A cysteine lies on a strand in this binding site, flanked by serine and leucine, with helices and loops nearby. It belongs to the target, a bacterial polymerase nucleotidyl transferase domain-containing protein. The binder is a 68-residue minibinder that meets it with two helices.

Target sequence: MNPTLQPILNQLKQDLTTLYGDRLSHLTLFGSQARGDSEPESDIDVLVVLRSRSVSEGESPSDCGAESPVNPGEEIKRTGKIVADLSLHHDVVISCLFMDETHYQTRNSALLRNIREEGVLL

Starting binder sequence: NKAEEIIKEVLDFLLDIASEIINQVEKEADDDDEDFLEKAQLEIQKGIIKFPKSLKKILKKIEKMLNN

Predicted starting complex, target first:
Amino acid sequence: MNPTLQPILNQLKQDLTTLYGDRLSHLTLFGSQARGDSEPESDIDVLVVLRSRSVSEGESPSDCGAESPVNPGEEIKRTGKIVADLSLHHDVVISCLFMDETHYQTRNSALLRNIREEGVLL
Amino acid sequence: NKAEEIIKEVLDFLLDIASEIINQVEKEADDDDEDFLEKAQLEIQKGIIKFPKSLKKILKKIEKMLNN
Repeated sequence: MNPTLQPILNQLKQDLTTLYGDRLSHLTLFGSQARGDSEPESDIDVLVVLRSRSVSEGESPSDCGAESPVNPGEEIKRTGKIVADLSLHHDVVISCLFMDETHYQTRNSALLRNIREEGVLL
Repeated sequence: NKAEEIIKEVLDFLLDIASEIINQVEKEADDDDEDFLEKAQLEIQKGIIKFPKSLKKILKKIEKMLNN
């Protein structure tokens, strides 16, 4: 991993943790930066896994299908200023892939297989 | 300063466009296009940030030339 990334990733994790609170399940670095074959201006790719809506509101988890779909466009807008400020300040490109826990556990796309093999938990 | 204000307004506009593009792509994609949709999220974001990065560098050069 490029050693200049650690301060950037720490700040991203802190900002997203503040923004999402308990909704944030985990963050995973993937792509060339996770593999350690980064070049100057290599992209920083991060998977953002969000929890489904809490069942503390009295709903039975088995009855609701455990799905609270993540809208990627909405999450990109919600995180956009955080991600962009870091990107511009550090002269890097950060992109985030958003999904809920159910999709993370059940999808088997080529991209997710790479993330599971190479990803670095943040 | 004015360069940073311009960049932030451009970015806000581009983020709104990114949201609309992703919504449109999801409407046009089939249910089995999970890999494409995931990659589209990433590529749209990367494209949107690269333009403000380049513009910031250009505006900083212009400001340096015009400062005094």

Every structure here is predicted, and every effect reflects a computed interface score rather than a measurement. Substitutions are always made in the binder's best version so far, called the current lead.

## Position 15

Problem: What does asparagine in place of Leu15, on helix 1, do to the starting design?

Solution: The mutant comes out about level in the prediction. Leucine rests on the target's Gly80. Asparagine keeps that contact and hydrogen-bonds to the backbone of Ile76 and Lys77, but contacts with target Val93 and Asp91 are lost elsewhere, perhaps offsetting the gain. Leucine stays.

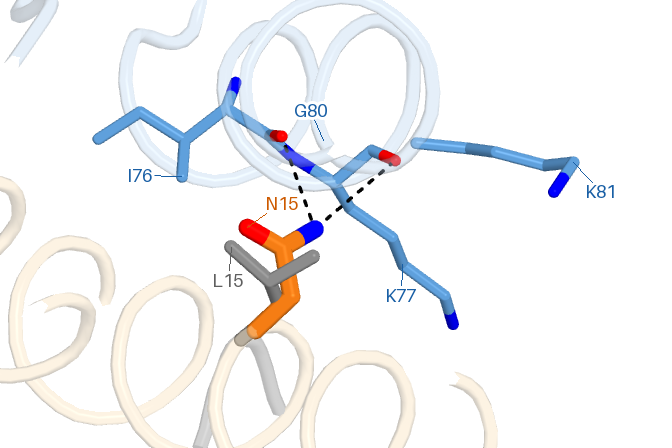
Asparagine (orange) in place of Leu15 (gray), with target Ile76, Lys77, Gly80 and Lys81 in blue. Only one of the repeated predictions is pictured each time, with dashes for its possible hydrogen bonds; only those that persist from model to model count as bonds in the text.

## Positions 35, 37 and 39

Problem: How does helix 2 fare with glutamate in place of Asp35, phenylalanine in place of Leu37 and asparagine in place of Lys39?

Solution: The score hardly moves, and none is kept. Phe37 reaches the target's Pro72, but binder Glu26 loses its contact there. Glu35 gives up aspartate's hydrogen bond to the backbone of target Leu111, which position 39 only grazes either way.

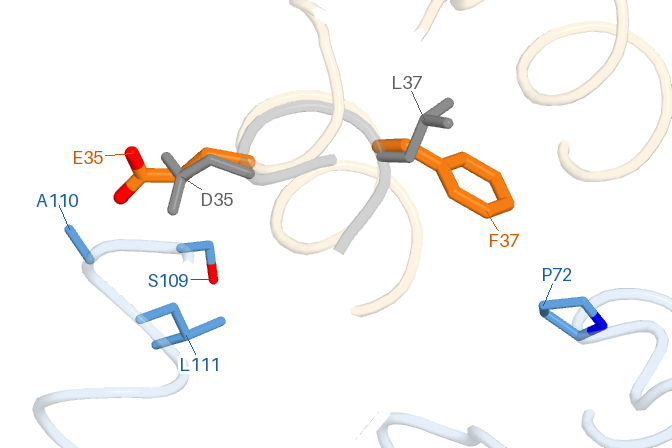
Glutamate in place of Asp35 and phenylalanine in place of Leu37, with target Pro72, Ala110 and Leu111.

## Positions 15, 34 and 38

Problem: What follows from three shorter side chains: valine in place of Leu15, aspartate in place of Glu34 and alanine in place of Glu38?

Solution: The mutant roughly ties with the current lead, which stands. Val15 still meets target Gly80, and Asp34 still pairs with target Arg107. Ala38 retains contact with the target's Leu97 but loses the polar links to Arg107 and Ser109, suggesting that those links add little.

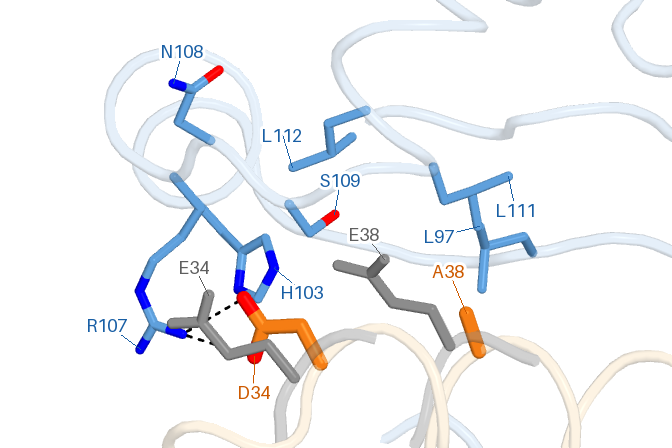
Alanine in place of Glu38 and aspartate in place of Glu34, with target Leu97, Arg107 and Ser109.

## Positions 4, 12 and 19

Problem: What if helix 1 carries lysine in place of Glu4, glutamate in place of Asp12 and glutamate in place of Ser19?

Solution: The prediction is much the same, so the starting design continues. Position 4 stays clear of the target, while Glu12 gains a salt bridge to target Lys81. Glu19 trades a hydrogen bond with the target's Gly73 backbone for a salt bridge to Lys77, but also approaches the negative Glu74. Attraction and repulsion may cancel.

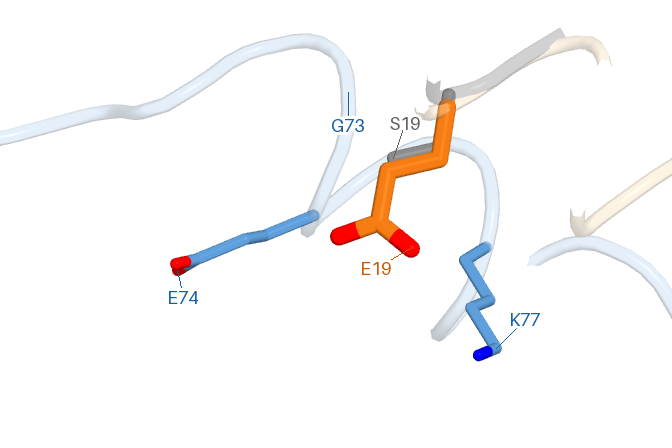
Glutamate in place of Ser19, with target Gly73, Glu74 and Lys77.

## Tyrosine at 38

Problem: How does tyrosine in place of Glu38, on helix 2, compare?

Solution: It comes out ahead in the prediction and becomes the current lead. Glutamate touches the target's Leu97 and makes polar links to Arg107 and Ser109. Tyrosine lies against Leu97, Met99, Leu111 and Leu112 and hydrogen-bonds to His103. A ring tipped with a hydroxyl seems well suited to this hydrophobic patch with a polar edge.

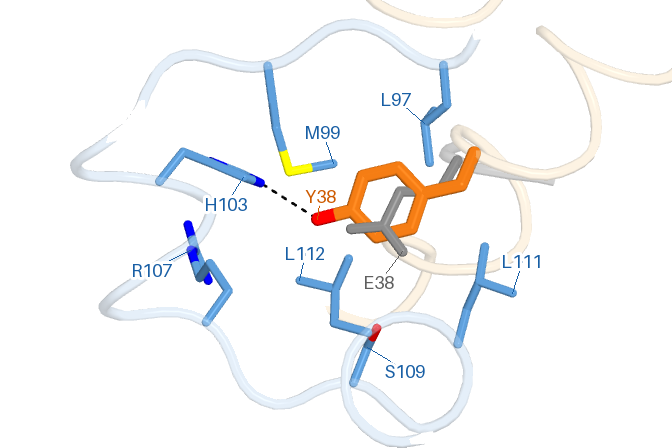
Tyrosine in place of Glu38, with target Leu97, Met99, His103, Leu111 and Leu112.

## Glutamine at 38

Problem: What happens with glutamine in place of Tyr38?

Solution: This mutant is inferior by the score, and tyrosine stays. Glutamine touches the target's Leu97 and hydrogen-bonds to Ser109, but lets go of Met99, His103, Leu111 and Leu112. Lost hydrophobic coverage is the likely cost.

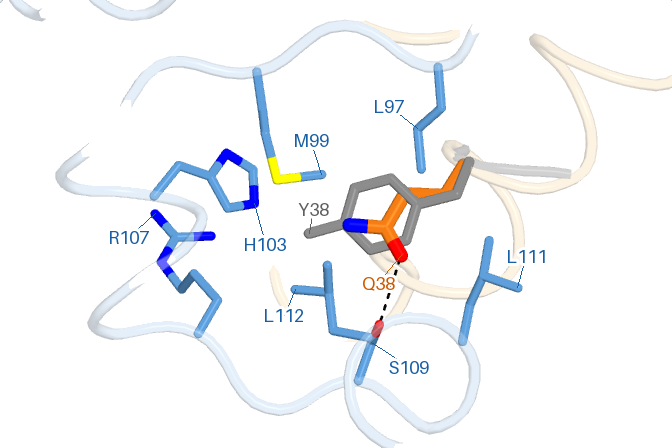
Glutamine in place of Tyr38, with target Leu97, Met99, His103 and Ser109.

## Isoleucine at 38

Problem: And what of isoleucine in place of Tyr38?

Solution: It comes out behind in the prediction and is dropped. Isoleucine keeps the target's Leu97, Leu111 and Leu112, but misses Met99 and has no hydroxyl for His103. Hydrophobicity alone appears insufficient: tyrosine's reach, its hydrogen bond or both probably matter.

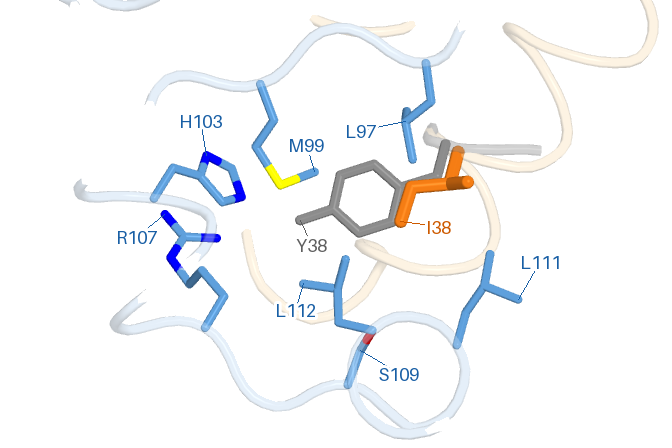
Isoleucine in place of Tyr38, with target Leu97, Met99, His103, Leu111 and Leu112.

## Glycine at 42

Problem: One helical turn along, what does glycine in place of Leu42 do?

Solution: The mutant falls far behind in the prediction, so leucine remains. Leucine nestles against the target's Phe30, Ser95, Leu97 and the strand cysteine, Cys96, whereas glycine merely brushes Ser95. Removing the side chain probably leaves a cavity, and glycine may also loosen the helix.

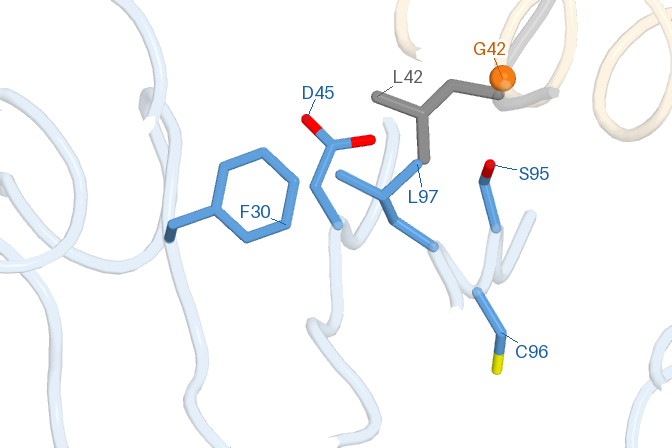
Glycine in place of Leu42, with target Phe30, Ser95, Cys96 and Leu97.

## Positions 15, 26 and 49

Problem: Where do lysine in place of Leu15, lysine in place of Glu26 and valine in place of Ile49 leave the design?

Solution: It is far inferior by the score, and all are discarded. Ile49 fits among the target's Ala84, Ser87, Leu88 and Val93, while the shorter valine makes only glancing contacts. Lys26 largely withdraws from target Pro72, and Lys15 still meets target Gly80. Lost packing at 49 is a plausible cause, but this mutant cannot isolate it.

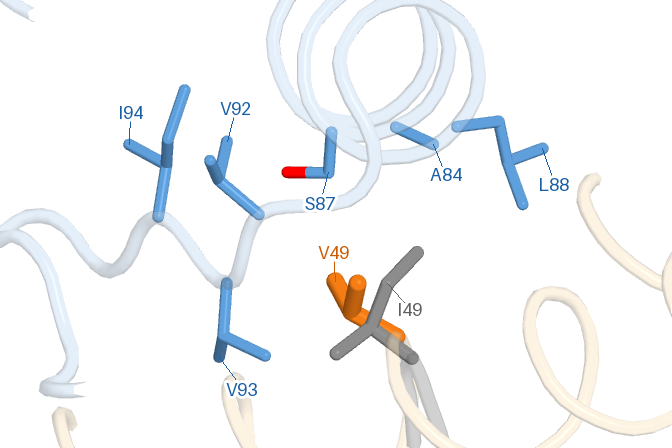
Valine in place of Ile49, with target Ala84, Ser87, Leu88 and Val93.

## Positions 11, 12 and 57

Problem: What comes of phenylalanine in place of Leu11, serine in place of Asp12 and arginine in place of Lys57?

Solution: The combination comes out behind and is not kept. Phe11 touches target Ala84 as leucine does, but binder Ile49 loses its contact there. Ser12 forfeits a salt bridge to target Lys81, and Arg57 loses a faint contact with target Asp91. Crowding by the ring or the missing charge pair could contribute.

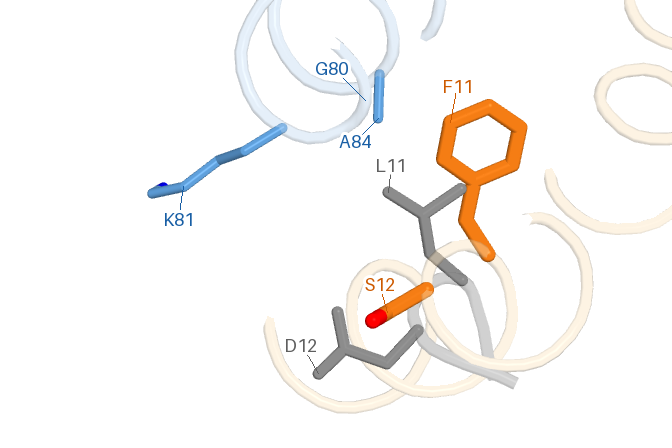
Phenylalanine in place of Leu11 and serine in place of Asp12, with target Gly80, Lys81 and Ala84.

## Position 26

Problem: What is the effect of tyrosine in place of Glu26, on helix 1?

Solution: Superior by the score, this mutant becomes the current lead. Both side chains touch target Pro72, but aromatic rings often stack well on proline, which may explain the gain. Elsewhere, binder Ile22 regains contact with target Ile76, and binder Gln41 recovers a hydrogen bond to the backbone of target Phe98.

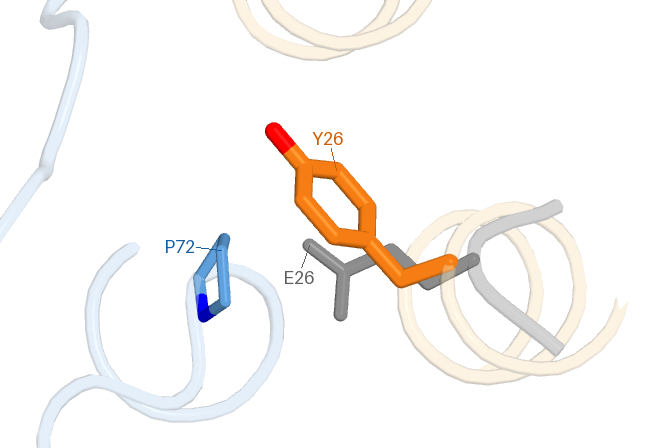
Tyrosine in place of Glu26, with target Pro72.

## Positions 19, 52 and 56

Problem: How do lysine in place of Ser19, leucine in place of Pro52 and asparagine in place of Lys56 fare together?

Solution: They come out ahead in the prediction, and all three join the current lead. Lys19 loses serine's hydrogen bond to the target's Gly73 backbone but forms a salt bridge with Glu74. Leu52 touches target Leu88 as proline does, and should suit a helix better. Asn56 gives up a hydrogen bond to that target residue's backbone. The charge pair or a steadier helix could be responsible, but neither is tested alone.

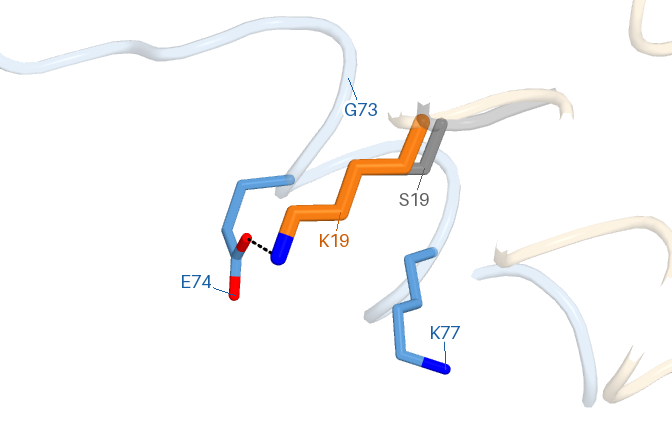
Lysine in place of Ser19, with target Gly73, Glu74 and Lys77.

## Position 23

Problem: What does serine in place of Asn23, on helix 1, bring?

Solution: The score is essentially unchanged, and asparagine stays. It only skims the target's Asn71, Gly73 and Glu74, and serine skims Asn71 alone, so little seems to be at stake.

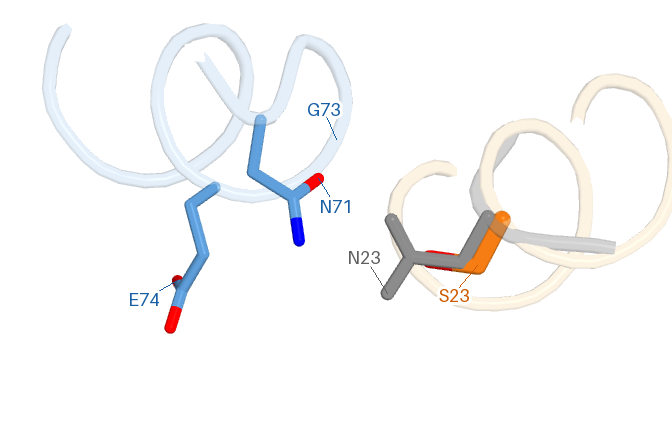
Serine in place of Asn23, with target Asn71, Gly73 and Glu74.

## Position 50

Problem: How does helix 2 respond to arginine in place of Lys50?

Solution: The mutant is about even with the current lead and is set aside. Arginine keeps lysine's contact with the target's Val93 and adds a salt bridge to Asp43. That aspartate already pairs with binder Lys46, so another partner may offer little.

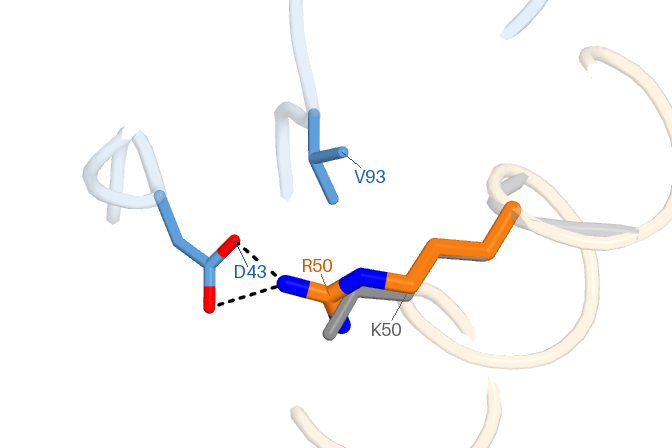
Arginine in place of Lys50, with target Asp43 and Val93.

## Position 35

Problem: What does glutamate in place of Asp35 do on its own?

Solution: It comes out about level, and aspartate is retained. Both acids hydrogen-bond to the target's Ser109 and to the backbone of Ala110 and Leu111. This spot, where a loop enters a helix, apparently accepts either length.

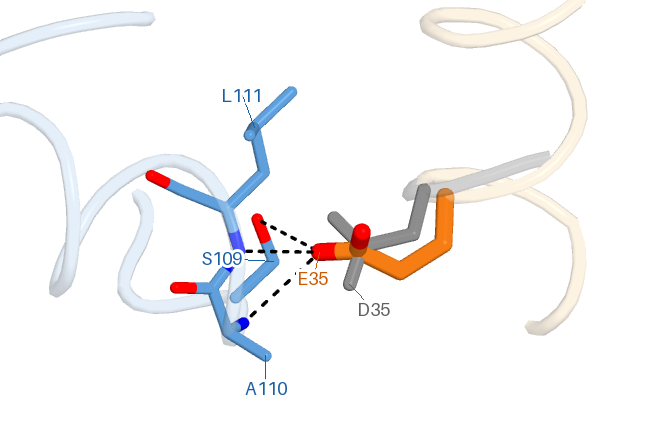
Glutamate in place of Asp35, with target Ser109, Ala110 and Leu111.

## Position 47

Problem: What happens with serine in place of Gly47, within helix 2?

Solution: The prediction scarcely shifts, and the current lead stands. Neither residue makes a lasting contact with the target, which is probably why.

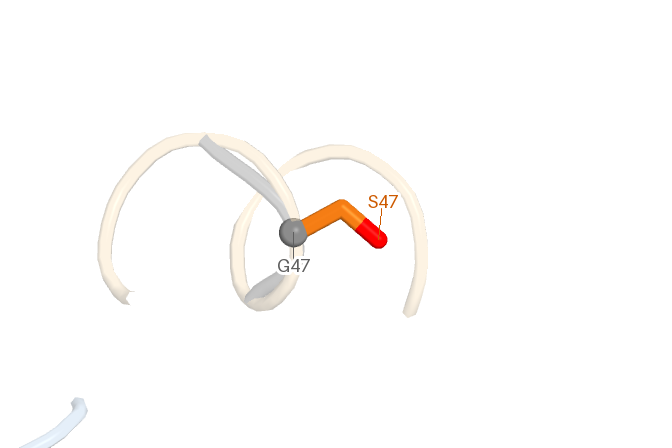
Serine in place of Gly47, with no target residue near enough to show.

## Position 39

Problem: How does asparagine in place of Lys39 fare alone?

Solution: By the score it is roughly a draw, so lysine stays. Neither side chain engages the target consistently, and the positive charge here seems dispensable.

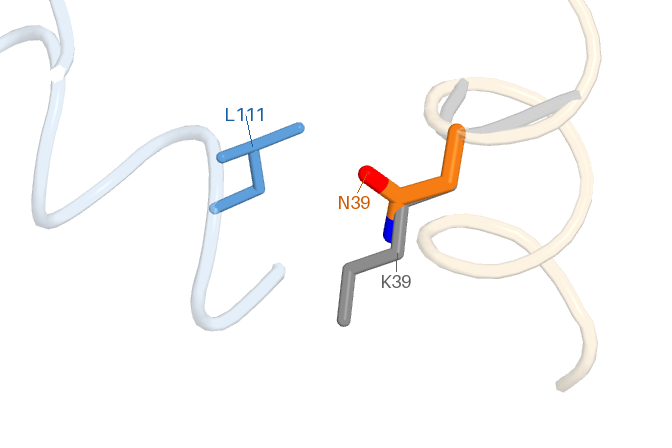
Asparagine in place of Lys39, with target Leu111.

## Phenylalanine at 42

Problem: What results from phenylalanine in place of Leu42?

Solution: The mutant is inferior by the score, and leucine is kept. Leucine sits closely against the target's Phe30, Ser95, Cys96 and Leu97, while the larger ring only grazes Phe30, Ser95 and Leu111. With glycine also behind, this spot appears to select for shape and moderate size.

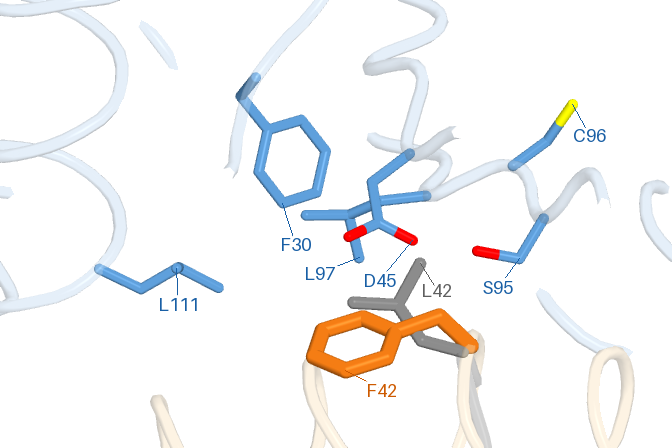
Phenylalanine in place of Leu42, with target Phe30, Ser95, Cys96, Leu97 and Leu111.

## What the target wants

The best design overall carries lysine in place of Ser19, tyrosine in place of both Glu26 and Glu38, leucine in place of Pro52 and asparagine in place of Lys56. It comes out far ahead of the start in the prediction, with a confidently modelled interface.

Final binder sequence: NKAEEIIKEVLDFLLDIAKEIINQVYKEADDDDEDFLYKAQLEIQKGIIKFLKSLNKILKKIEKMLNN

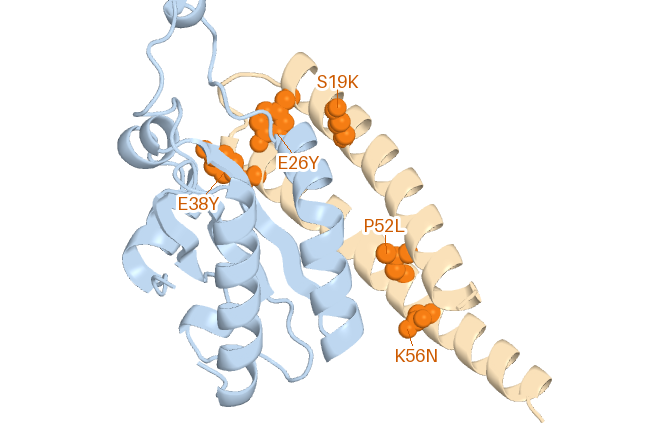
The final complex, with the target pale blue, the binder pale orange and side chains that differ from the start as orange spheres.

On binder helix 2, the predictions favor well-fitted hydrophobic side chains: tyrosine at 38 for the target's patch around Leu97, Met99 and His103, and leucine at 42 beside target Cys96. Isoleucine at 49 and leucine at 52 also look suitable, though that evidence comes from combined substitutions. Binder Gln41 and Gln45 hydrogen-bond to the target strand's backbone, and binder Lys46 and Lys53 pair with target aspartates, but these four are never varied.

On helix 1, the predictions favor tyrosine at 26 against target Pro72 and, less certainly, lysine at 19 beside target Glu74. Added salt bridges do not reliably help. The predictions argue against glutamine or isoleucine replacing tyrosine at 38, against glycine or phenylalanine at 42 and, more tentatively, against shortening the side chain at 49.